Researcher: The target is ribonuclease P/MRP protein subunit POP5 from Batrachochytrium dendrobatidis: MVRFKNRYLLCEIIFENGKISESLNLYQILNAIKESLSTNFGVFGLGVLAISLQVKYFNPFTGLAIVRVNRDYMRLVWACVSLITAINKRICMVKVVHVGGTIKLVQSQAIKYNQTIISKLRSDLVLSGN

The starting design is a 92-residue minibinder: SEEAEEELREIEEDMEELEELKEENKEFNEDVLEDLEEVAEKAGANKKEIQAQISIAKKLIKGTEELIEEIEEELEEELEELEEEIEEEEEG

This is the structural model for those sequences.
């Protein structure tokens, strides 16, 4: 038996004016992707993808999300996330930063990205506290 | 199959690497938290904005820990599925 091969999209969600949306959760991200599928590709697109489409991770403070999807539909989901213009009535854009065939590759880049942001915030706070 | 056994080895290697990443991230987070505690102590009376930013940093740290946990769960699920596949091949 052969396992399905998955693709993982590391997505950065950038809200208008760089504002952090602390109340946003991963189910709202998933629903936004499903709405983009339905709007741009119709009910057929939604039915085909709903089985394999998952949001595995979302941090509202970095705007990073990891989206898992079957390899065969990766390009469709990439298009759908790129067409998102608002989530929960807040204007945003979604940029696919990395694509990986294993969660490990995406994990390393997401952790590095998070640590870079944390380090910048630490540096700013240390300098301000002086 | 030979393909399934190769995938099993790769998952086991990934789990070992994940453990190393967990320890490295723990050290990074502890180092950051020590600096933030010092900033909070030195901020004194003018600290409300600084403490809000420290709270954000702590939420970012927690978010990274949750990411590592999710990856561990995914690898464990892949391992279980693959072990079941191998057992079915050996029985069949």
């Amino acid at each position: 038996m052969v396992r399905f091969k998955n693709r993982y999209l590391l997505c950065e969600i950038i809200f208008e004016n760089g504002k952090i949306s602390e109340s946003l959760n991963l189910y709202q991200i998933l629903n936004a992707i499903k709405e983009s599928l339905s709007t741009n590709f119709g009910v057929f697109g939604l039915g085909v993808l709903a089985i394999s489409l998952q949001v595995k991770y979302f941090n509202p403070f970095t705007g990073l999300a990891i989206v898992r999807v079957n390899r065969d539909y990766m390009r469709l989901v990439w298009a759908c996330v790129s067409l998102i213009t608002a989530i929960n009535k807040r204007i945003c854009m979604v940029k696919v930063v990395h694509v990986g065939g294993t969660i490990k590759l995406v994990q390393s880049q997401a952790i590095k990205y998070n640590q870079t942001i944390i380090s910048k915030l630490r540096s700013d706070l240390v300098l301000s506290g002086n | 199959s030979e393909e399934a056994e190769e995938e099993l080895r790769e998952i086991e290697e990934d789990m070992e690497e994940l453990e190393e990443l967990k320890e490295e991230n723990k050290e990074f987070n502890e180092d950051v938290l020590e600096d933030l505690e010092e900033v909070a102590e030195k901020a004194g009376a003018n600290k409300k904005e600084i403490q809000a930013q420290i709270s954000i940093a702590k939420k970012l740290i927690k978010g990274t820990e949750e990411l590592i946990e999710e990856i561990e769960e995914e690898l464990e699920e892949e391992l279980e599925e693959l072990e079941e596949e191998i057992e079915e091949e050996e029985e069949g």

Where does it sit?

Modeller: Its two helices lie along the target helix spanning Ile103 to Val126. Binder Phe28, Val32, Leu60 and Leu67 cover a hydrophobic strip including target Ile111 and Ile118, while acidic side chains meet target Arg3, Lys56, Arg68, Lys104 and Arg122. All structures and outcomes here are model predictions, and experiments might show otherwise.

Researcher: Can Lys59His+Gly63Ser be regarded as beneficial for engaging the target?

Modeller: No, it is predicted to be inconsequential. Binder His59 rests on target Phe61, as the lysine does. Binder Ser63 hydrogen-bonds to target Tyr57 and Asn59, where glycine's backbone reaches only Tyr57. The start remains the incumbent, our best design so far.

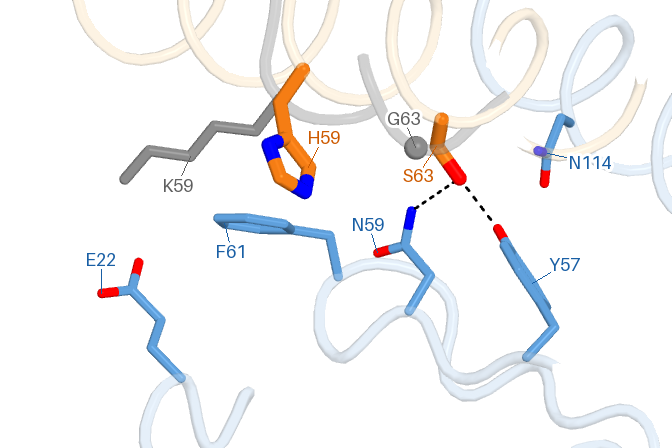
Lys59His+Gly63Ser near target Tyr57, Asn59 and Phe61, with old side chains gray, new ones orange and target residues blue. Here and below, any dashes link polar atoms that lie close in one sampled model; a bond that most other predictions lack is treated as absent in the text.

Researcher: Does Lys59His+Glu78Asn make the association less stable?

Modeller: No, predicted stability is about the same, so the incumbent stays. The histidine preserves the contact with target Phe61, and binder position 78 only grazes target Tyr8 with either side chain.

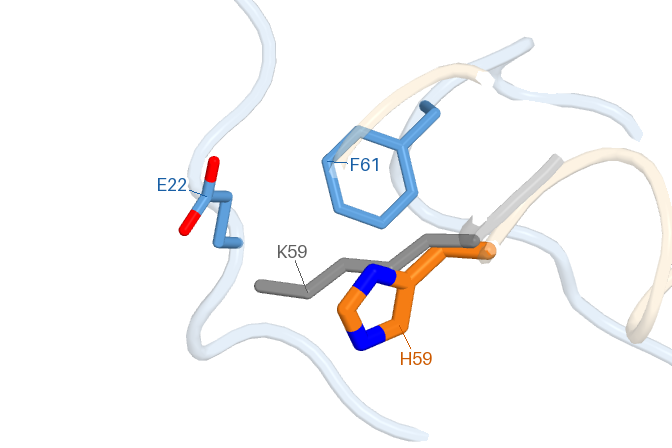
Lys59His beside target Glu22 and Phe61.

Researcher: Any binding benefit from Glu17Asp+Ile54Thr+Glu78Gly?

Modeller: None. It's a predicted liability. Binder Asp17 keeps the salt bridge to target Lys104, position 54 still skims target Leu125, and Gly78 loses a marginal contact. That explains little, but all three replacements favor helices less, which may be the cost.

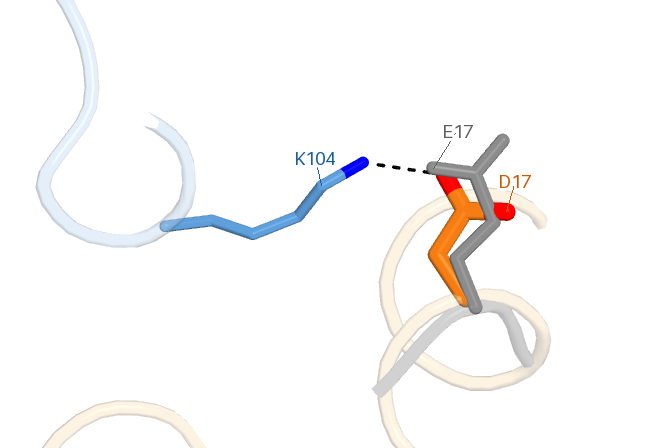
Glu17Asp beside target Lys104.

Researcher: Tell me if Ile54Tyr+Thr64Ser+Ile71Glu compromises binding.

Modeller: Yes, predicted binding is severely compromised. The binder cannot be placed reliably, so its new contacts are unknown. Serine lacks the methyl group of binder Thr64, which lies against target Ile111, and glutamate puts a charge where binder Ile71 meets target Gln107. Either could hurt, as could the bulky tyrosine.

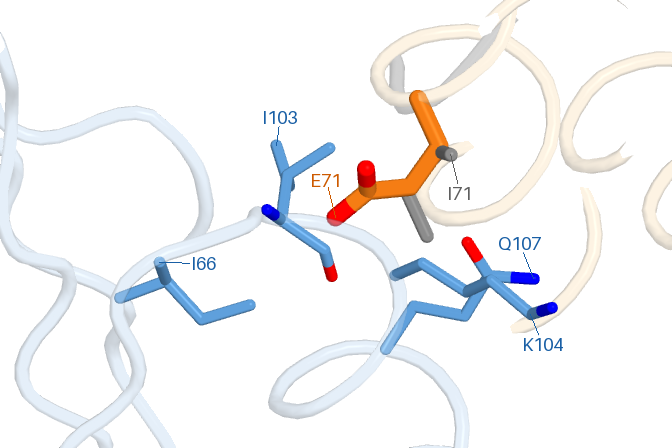
Ile71Glu laid onto the incumbent's pose, near target Ile66, Ile103, Lys104 and Gln107.

Researcher: Is Asn25Arg+Val39Ala+Ala57Leu expected to enhance or reduce affinity?

Modeller: It is expected to reduce it greatly, and the binding geometry is uncertain. In the incumbent, Asn25 hydrogen-bonds to target Gln115, Val39 covers target Leu125 and Val126, and Ala57 fits against target Leu121. A broken bond, lost packing or crowding could each contribute.

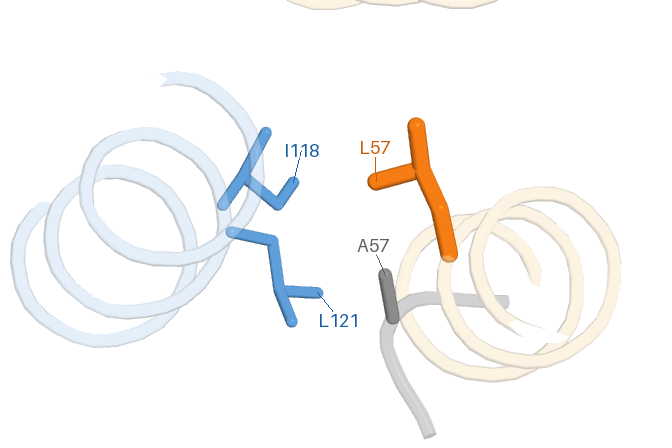
Ala57Leu near target Ile118 and Leu121.

Researcher: Can Leu18Asn be considered beneficial?

Modeller: No, its predicted effect is negligible. The leucine only brushes target Gln107, whereas asparagine hydrogen-bonds to it, perhaps merely replacing bonds to water.

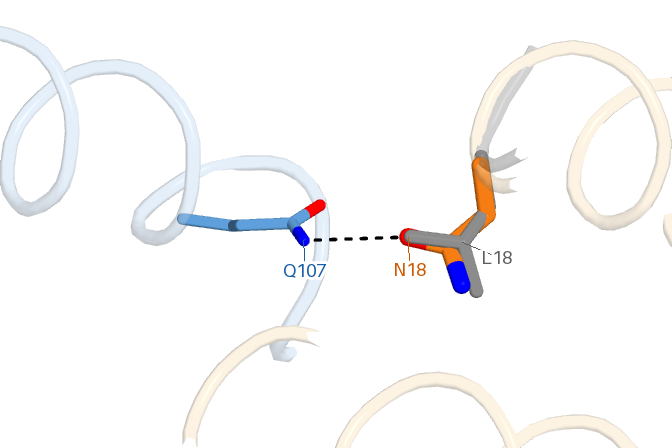
Leu18Asn beside target Gln107.

Researcher: Does Glu7Asp+Leu67Val destabilize the association?

Modeller: Yes, the modelled association becomes less stable. Binder Asp7 still pairs with target Arg3. But Leu67 spans target Tyr57, Ala110 and Ile111, while the shorter valine reaches only Tyr57, and binder Glu70 loses its salt bridge to target Lys56. Valine is the likelier cause, though it isn't tested alone.

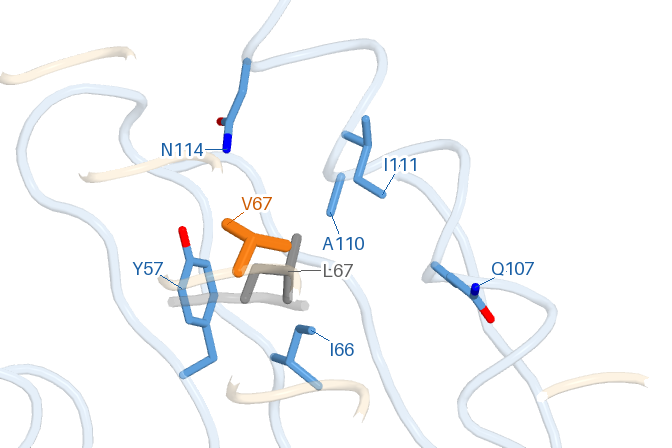
Leu67Val among target Tyr57, Ala110 and Ile111.

Researcher: Any binding benefit from Glu74Asp?

Modeller: No benefit and no harm predicted. The shorter acid keeps target Lys56 and Ile103 but gives up the hydrogen bond to target Tyr8 and the salt bridge to Arg68. The start is still the incumbent.

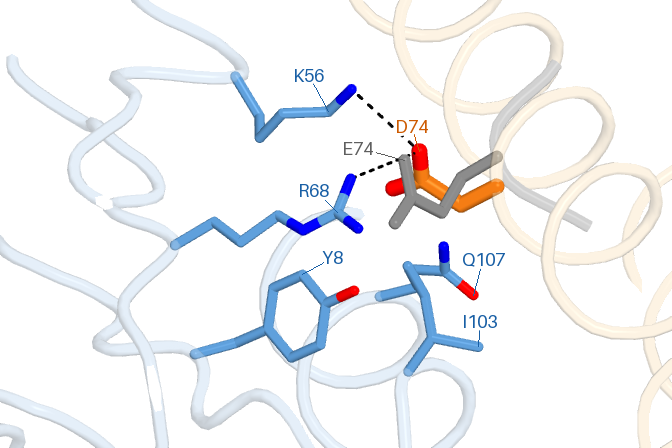
Glu74Asp among target Tyr8, Lys56, Arg68 and Ile103.

Researcher: Tell me if Gln53Lys+Ile71Ala compromises binding.

Modeller: It doesn't; it strengthens predicted binding, and this becomes the incumbent. Binder Lys53 lies against target Leu125, like the glutamine. Ala71 keeps target Gln107 and adds Ile103, while binder Leu60 gains target Ile117. A smaller side chain may let the helix settle better, but neither mutation can be credited separately.

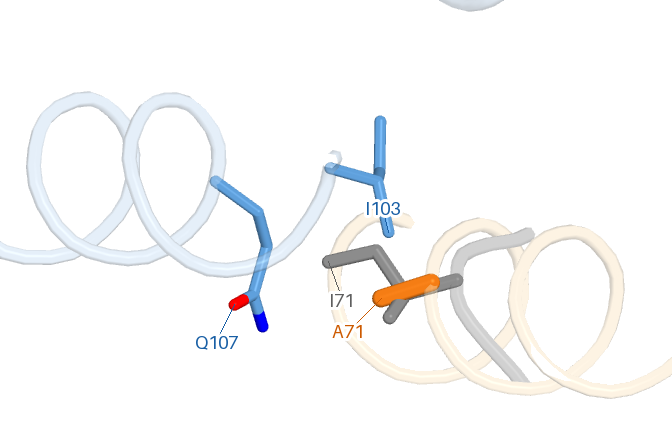
Ile71Ala beside target Ile103 and Gln107.

Researcher: Is Leu21Glu expected to be affinity-enhancing or affinity-reducing?

Modeller: Expected to be enhancing, so it joins the incumbent. The leucine touches target Ser108 and Ile111. Glutamate keeps Ser108, hydrogen-bonds to target Gln107 and takes over the salt bridge to target Lys104 from binder Glu17. An acid seems to suit this polar edge of the hydrophobic strip.

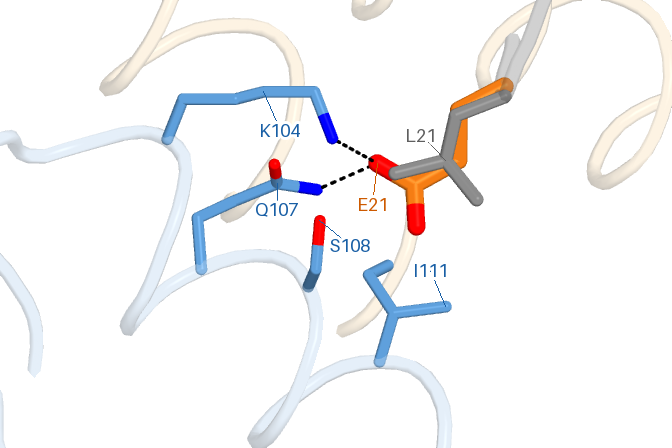
Leu21Glu among target Lys104, Gln107, Ser108 and Ile111.

Researcher: Can Asp14Trp be regarded as beneficial?

Modeller: No, it is computed to be inconsequential and isn't kept. Tryptophan retains the contact with target Lys104 and extends to Thr102, but the extra surface brings no evident advantage.

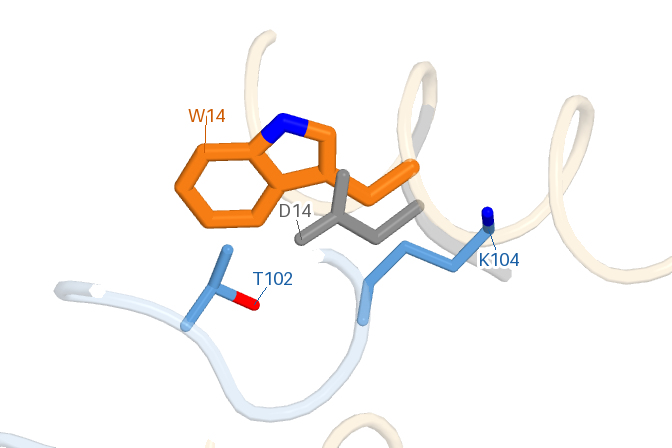
Asp14Trp beside target Thr102 and Lys104.

Researcher: Does Lys59His+Gly63Ser+Glu74Asp make the association less stable?

Modeller: No, it is predicted to become more stable, and all three enter the incumbent. Binder His59 and Ser63 add hydrogen bonds to target Asn59 while retaining target Phe61 and Tyr57, respectively. This time binder Asp74 keeps the glutamate's links to target Tyr8, Lys56, Arg68 and Ile103. These mutations are neutral in smaller sets on the starting design, so the gain may depend on combining them or on the mutations adopted since.

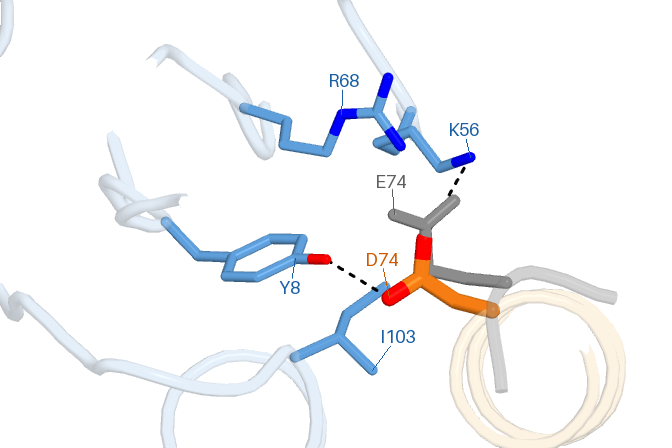
Glu74Asp with target Tyr8, Lys56, Arg68 and Ile103.

Researcher: Any binding benefit from Leu36Arg+Glu70Val?

Modeller: None. It's a large predicted liability. Binder Val70 touches target Lys56 and Tyr57 but cannot form the glutamate's salt bridge, although binder Glu77 now pairs with that lysine. Arg36 loses the leucine's faint contact with target Leu125, and binder Glu21 and Asn25 lose hydrogen bonds to target Ser108 and Gln115. Possibly the arginine disturbs how the first helix sits.

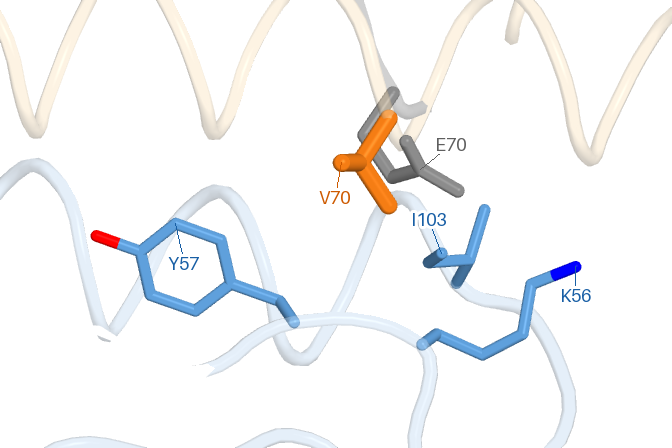
Glu70Val near target Lys56, Tyr57 and Ile103.

Researcher: Tell me if Glu21Val compromises binding.

Modeller: Yes, modelled binding is compromised. Valine only grazes target Ile111 and forfeits the bonds to target Lys104, Gln107 and Ser108. Binder Glu17 resumes pairing with that lysine, apparently without making up the loss.

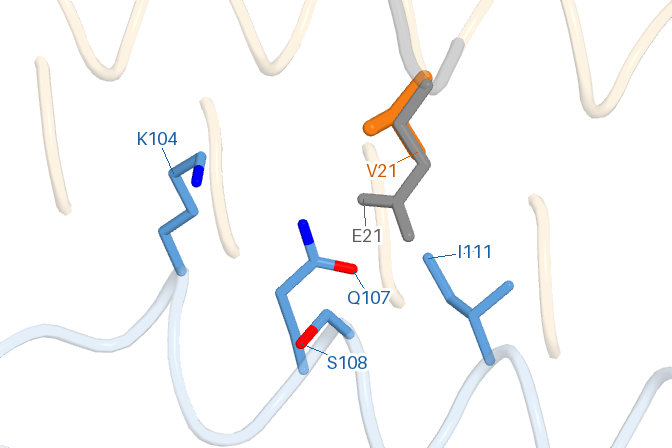
Glu21Val among target Lys104, Gln107, Ser108 and Ile111.

Researcher: Is Asp14Leu+Leu18Asn+Ile68Phe expected to raise or lower affinity?

Modeller: Expected to do neither. Binder Leu14 trades a hydrogen bond to target Thr102 for packing, and Phe68 covers target Ile111 as isoleucine does. Binder Asn18 gains hydrogen bonds to target Lys104 and Gln107, while binder Glu21 loses its own to target Gln107 and Ser108. The changes may cancel.

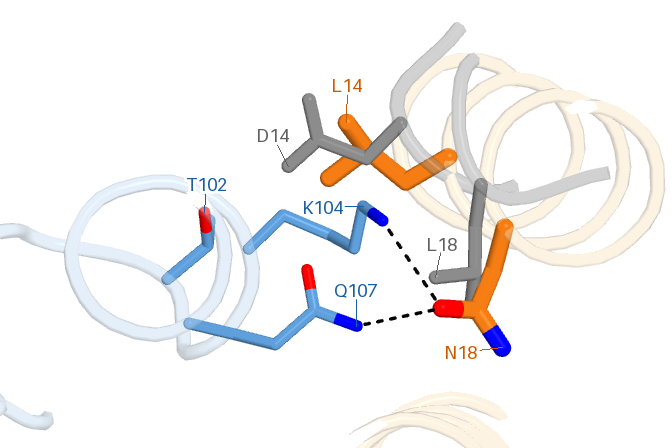
Asp14Leu+Leu18Asn near target Thr102, Lys104 and Gln107.

Researcher: Can Glu7Asp+Glu88Asp be called beneficial?

Modeller: No, it makes little predicted difference. Binder Asp7 keeps the salt bridges to target Arg3 and Lys5, suggesting either acid serves, and position 88 stays at the fringe of target Met1.

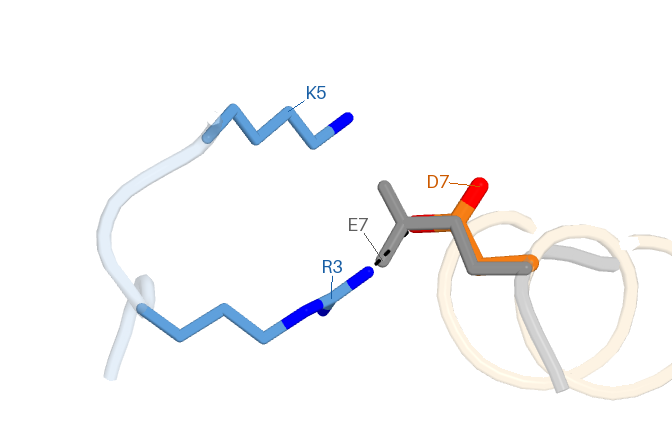
Glu7Asp beside target Arg3 and Lys5.

Researcher: Does Arg9Ala make the association less stable?

Modeller: No, computed stability is about the same, and the incumbent stays. Neither side chain makes lasting contact with the target.

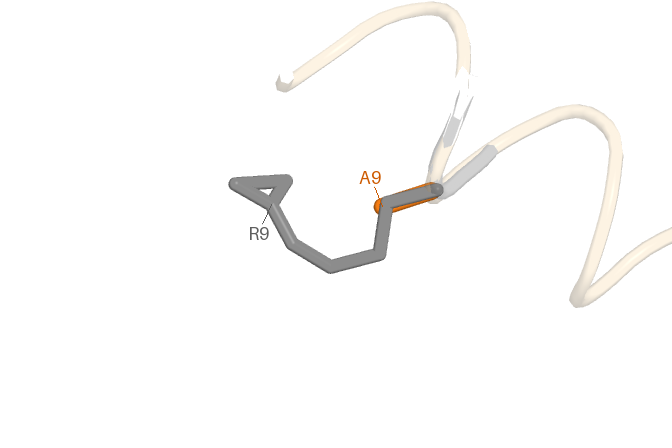
Arg9Ala, with no target residue close enough to draw.

Researcher: Which design is best overall?

Modeller: The one carrying Leu21Glu+Gln53Lys+Lys59His+Gly63Ser+Ile71Ala+Glu74Asp, which has a confidently modelled interface and is predicted to bind far better than the start: SEEAEEELREIEEDMEELEEEKEENKEFNEDVLEDLEEVAEKAGANKKEIQAKISIAKHLIKSTEELIEEAEEDLEEELEELEEEIEEEEEG

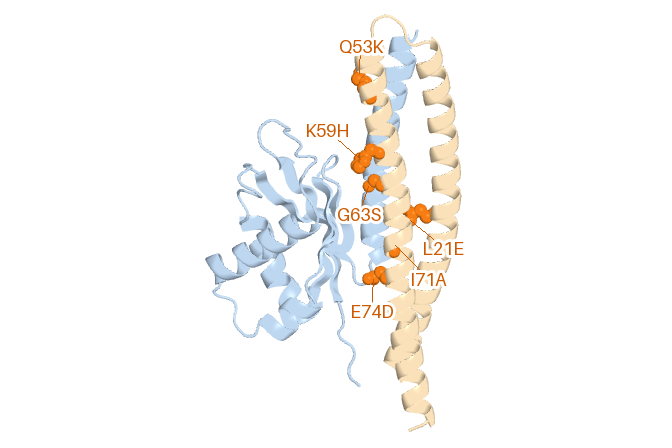
The final complex, with the target pale blue, the binder pale orange and side chains that differ from the start as orange spheres.

Researcher: What does this target want from a binder?

Modeller: The predictions favor a hydrophobic center bordered by acids. Binder Phe28, Val32, Val39, Leu60, Leu67 and Ile68 cover the target helix from Ala110 to Val126. Around them, binder Glu7 pairs with target Arg3 and Lys5, Asp31 and Asp35 with target Arg122, Glu70 with target Lys56, and Asp74 with target Lys56 and Arg68.

The clearest single preference is glutamate over leucine or valine at binder position 21, facing target Lys104. A small Ala71 is favored together with Lys53, and hydrogen-bonding His59 and Ser63 together with Asp74. Binder positions 9, 14 and 18 tolerate the replacements tried.

The predictions disfavor designs that shorten binder Val39, Thr64 or Leu67, enlarge Ala57, put charge at 25, 36 or 71, remove the acid at 70, or accumulate poor helix formers. Those warnings come from combined mutations, so each one's share is uncertain.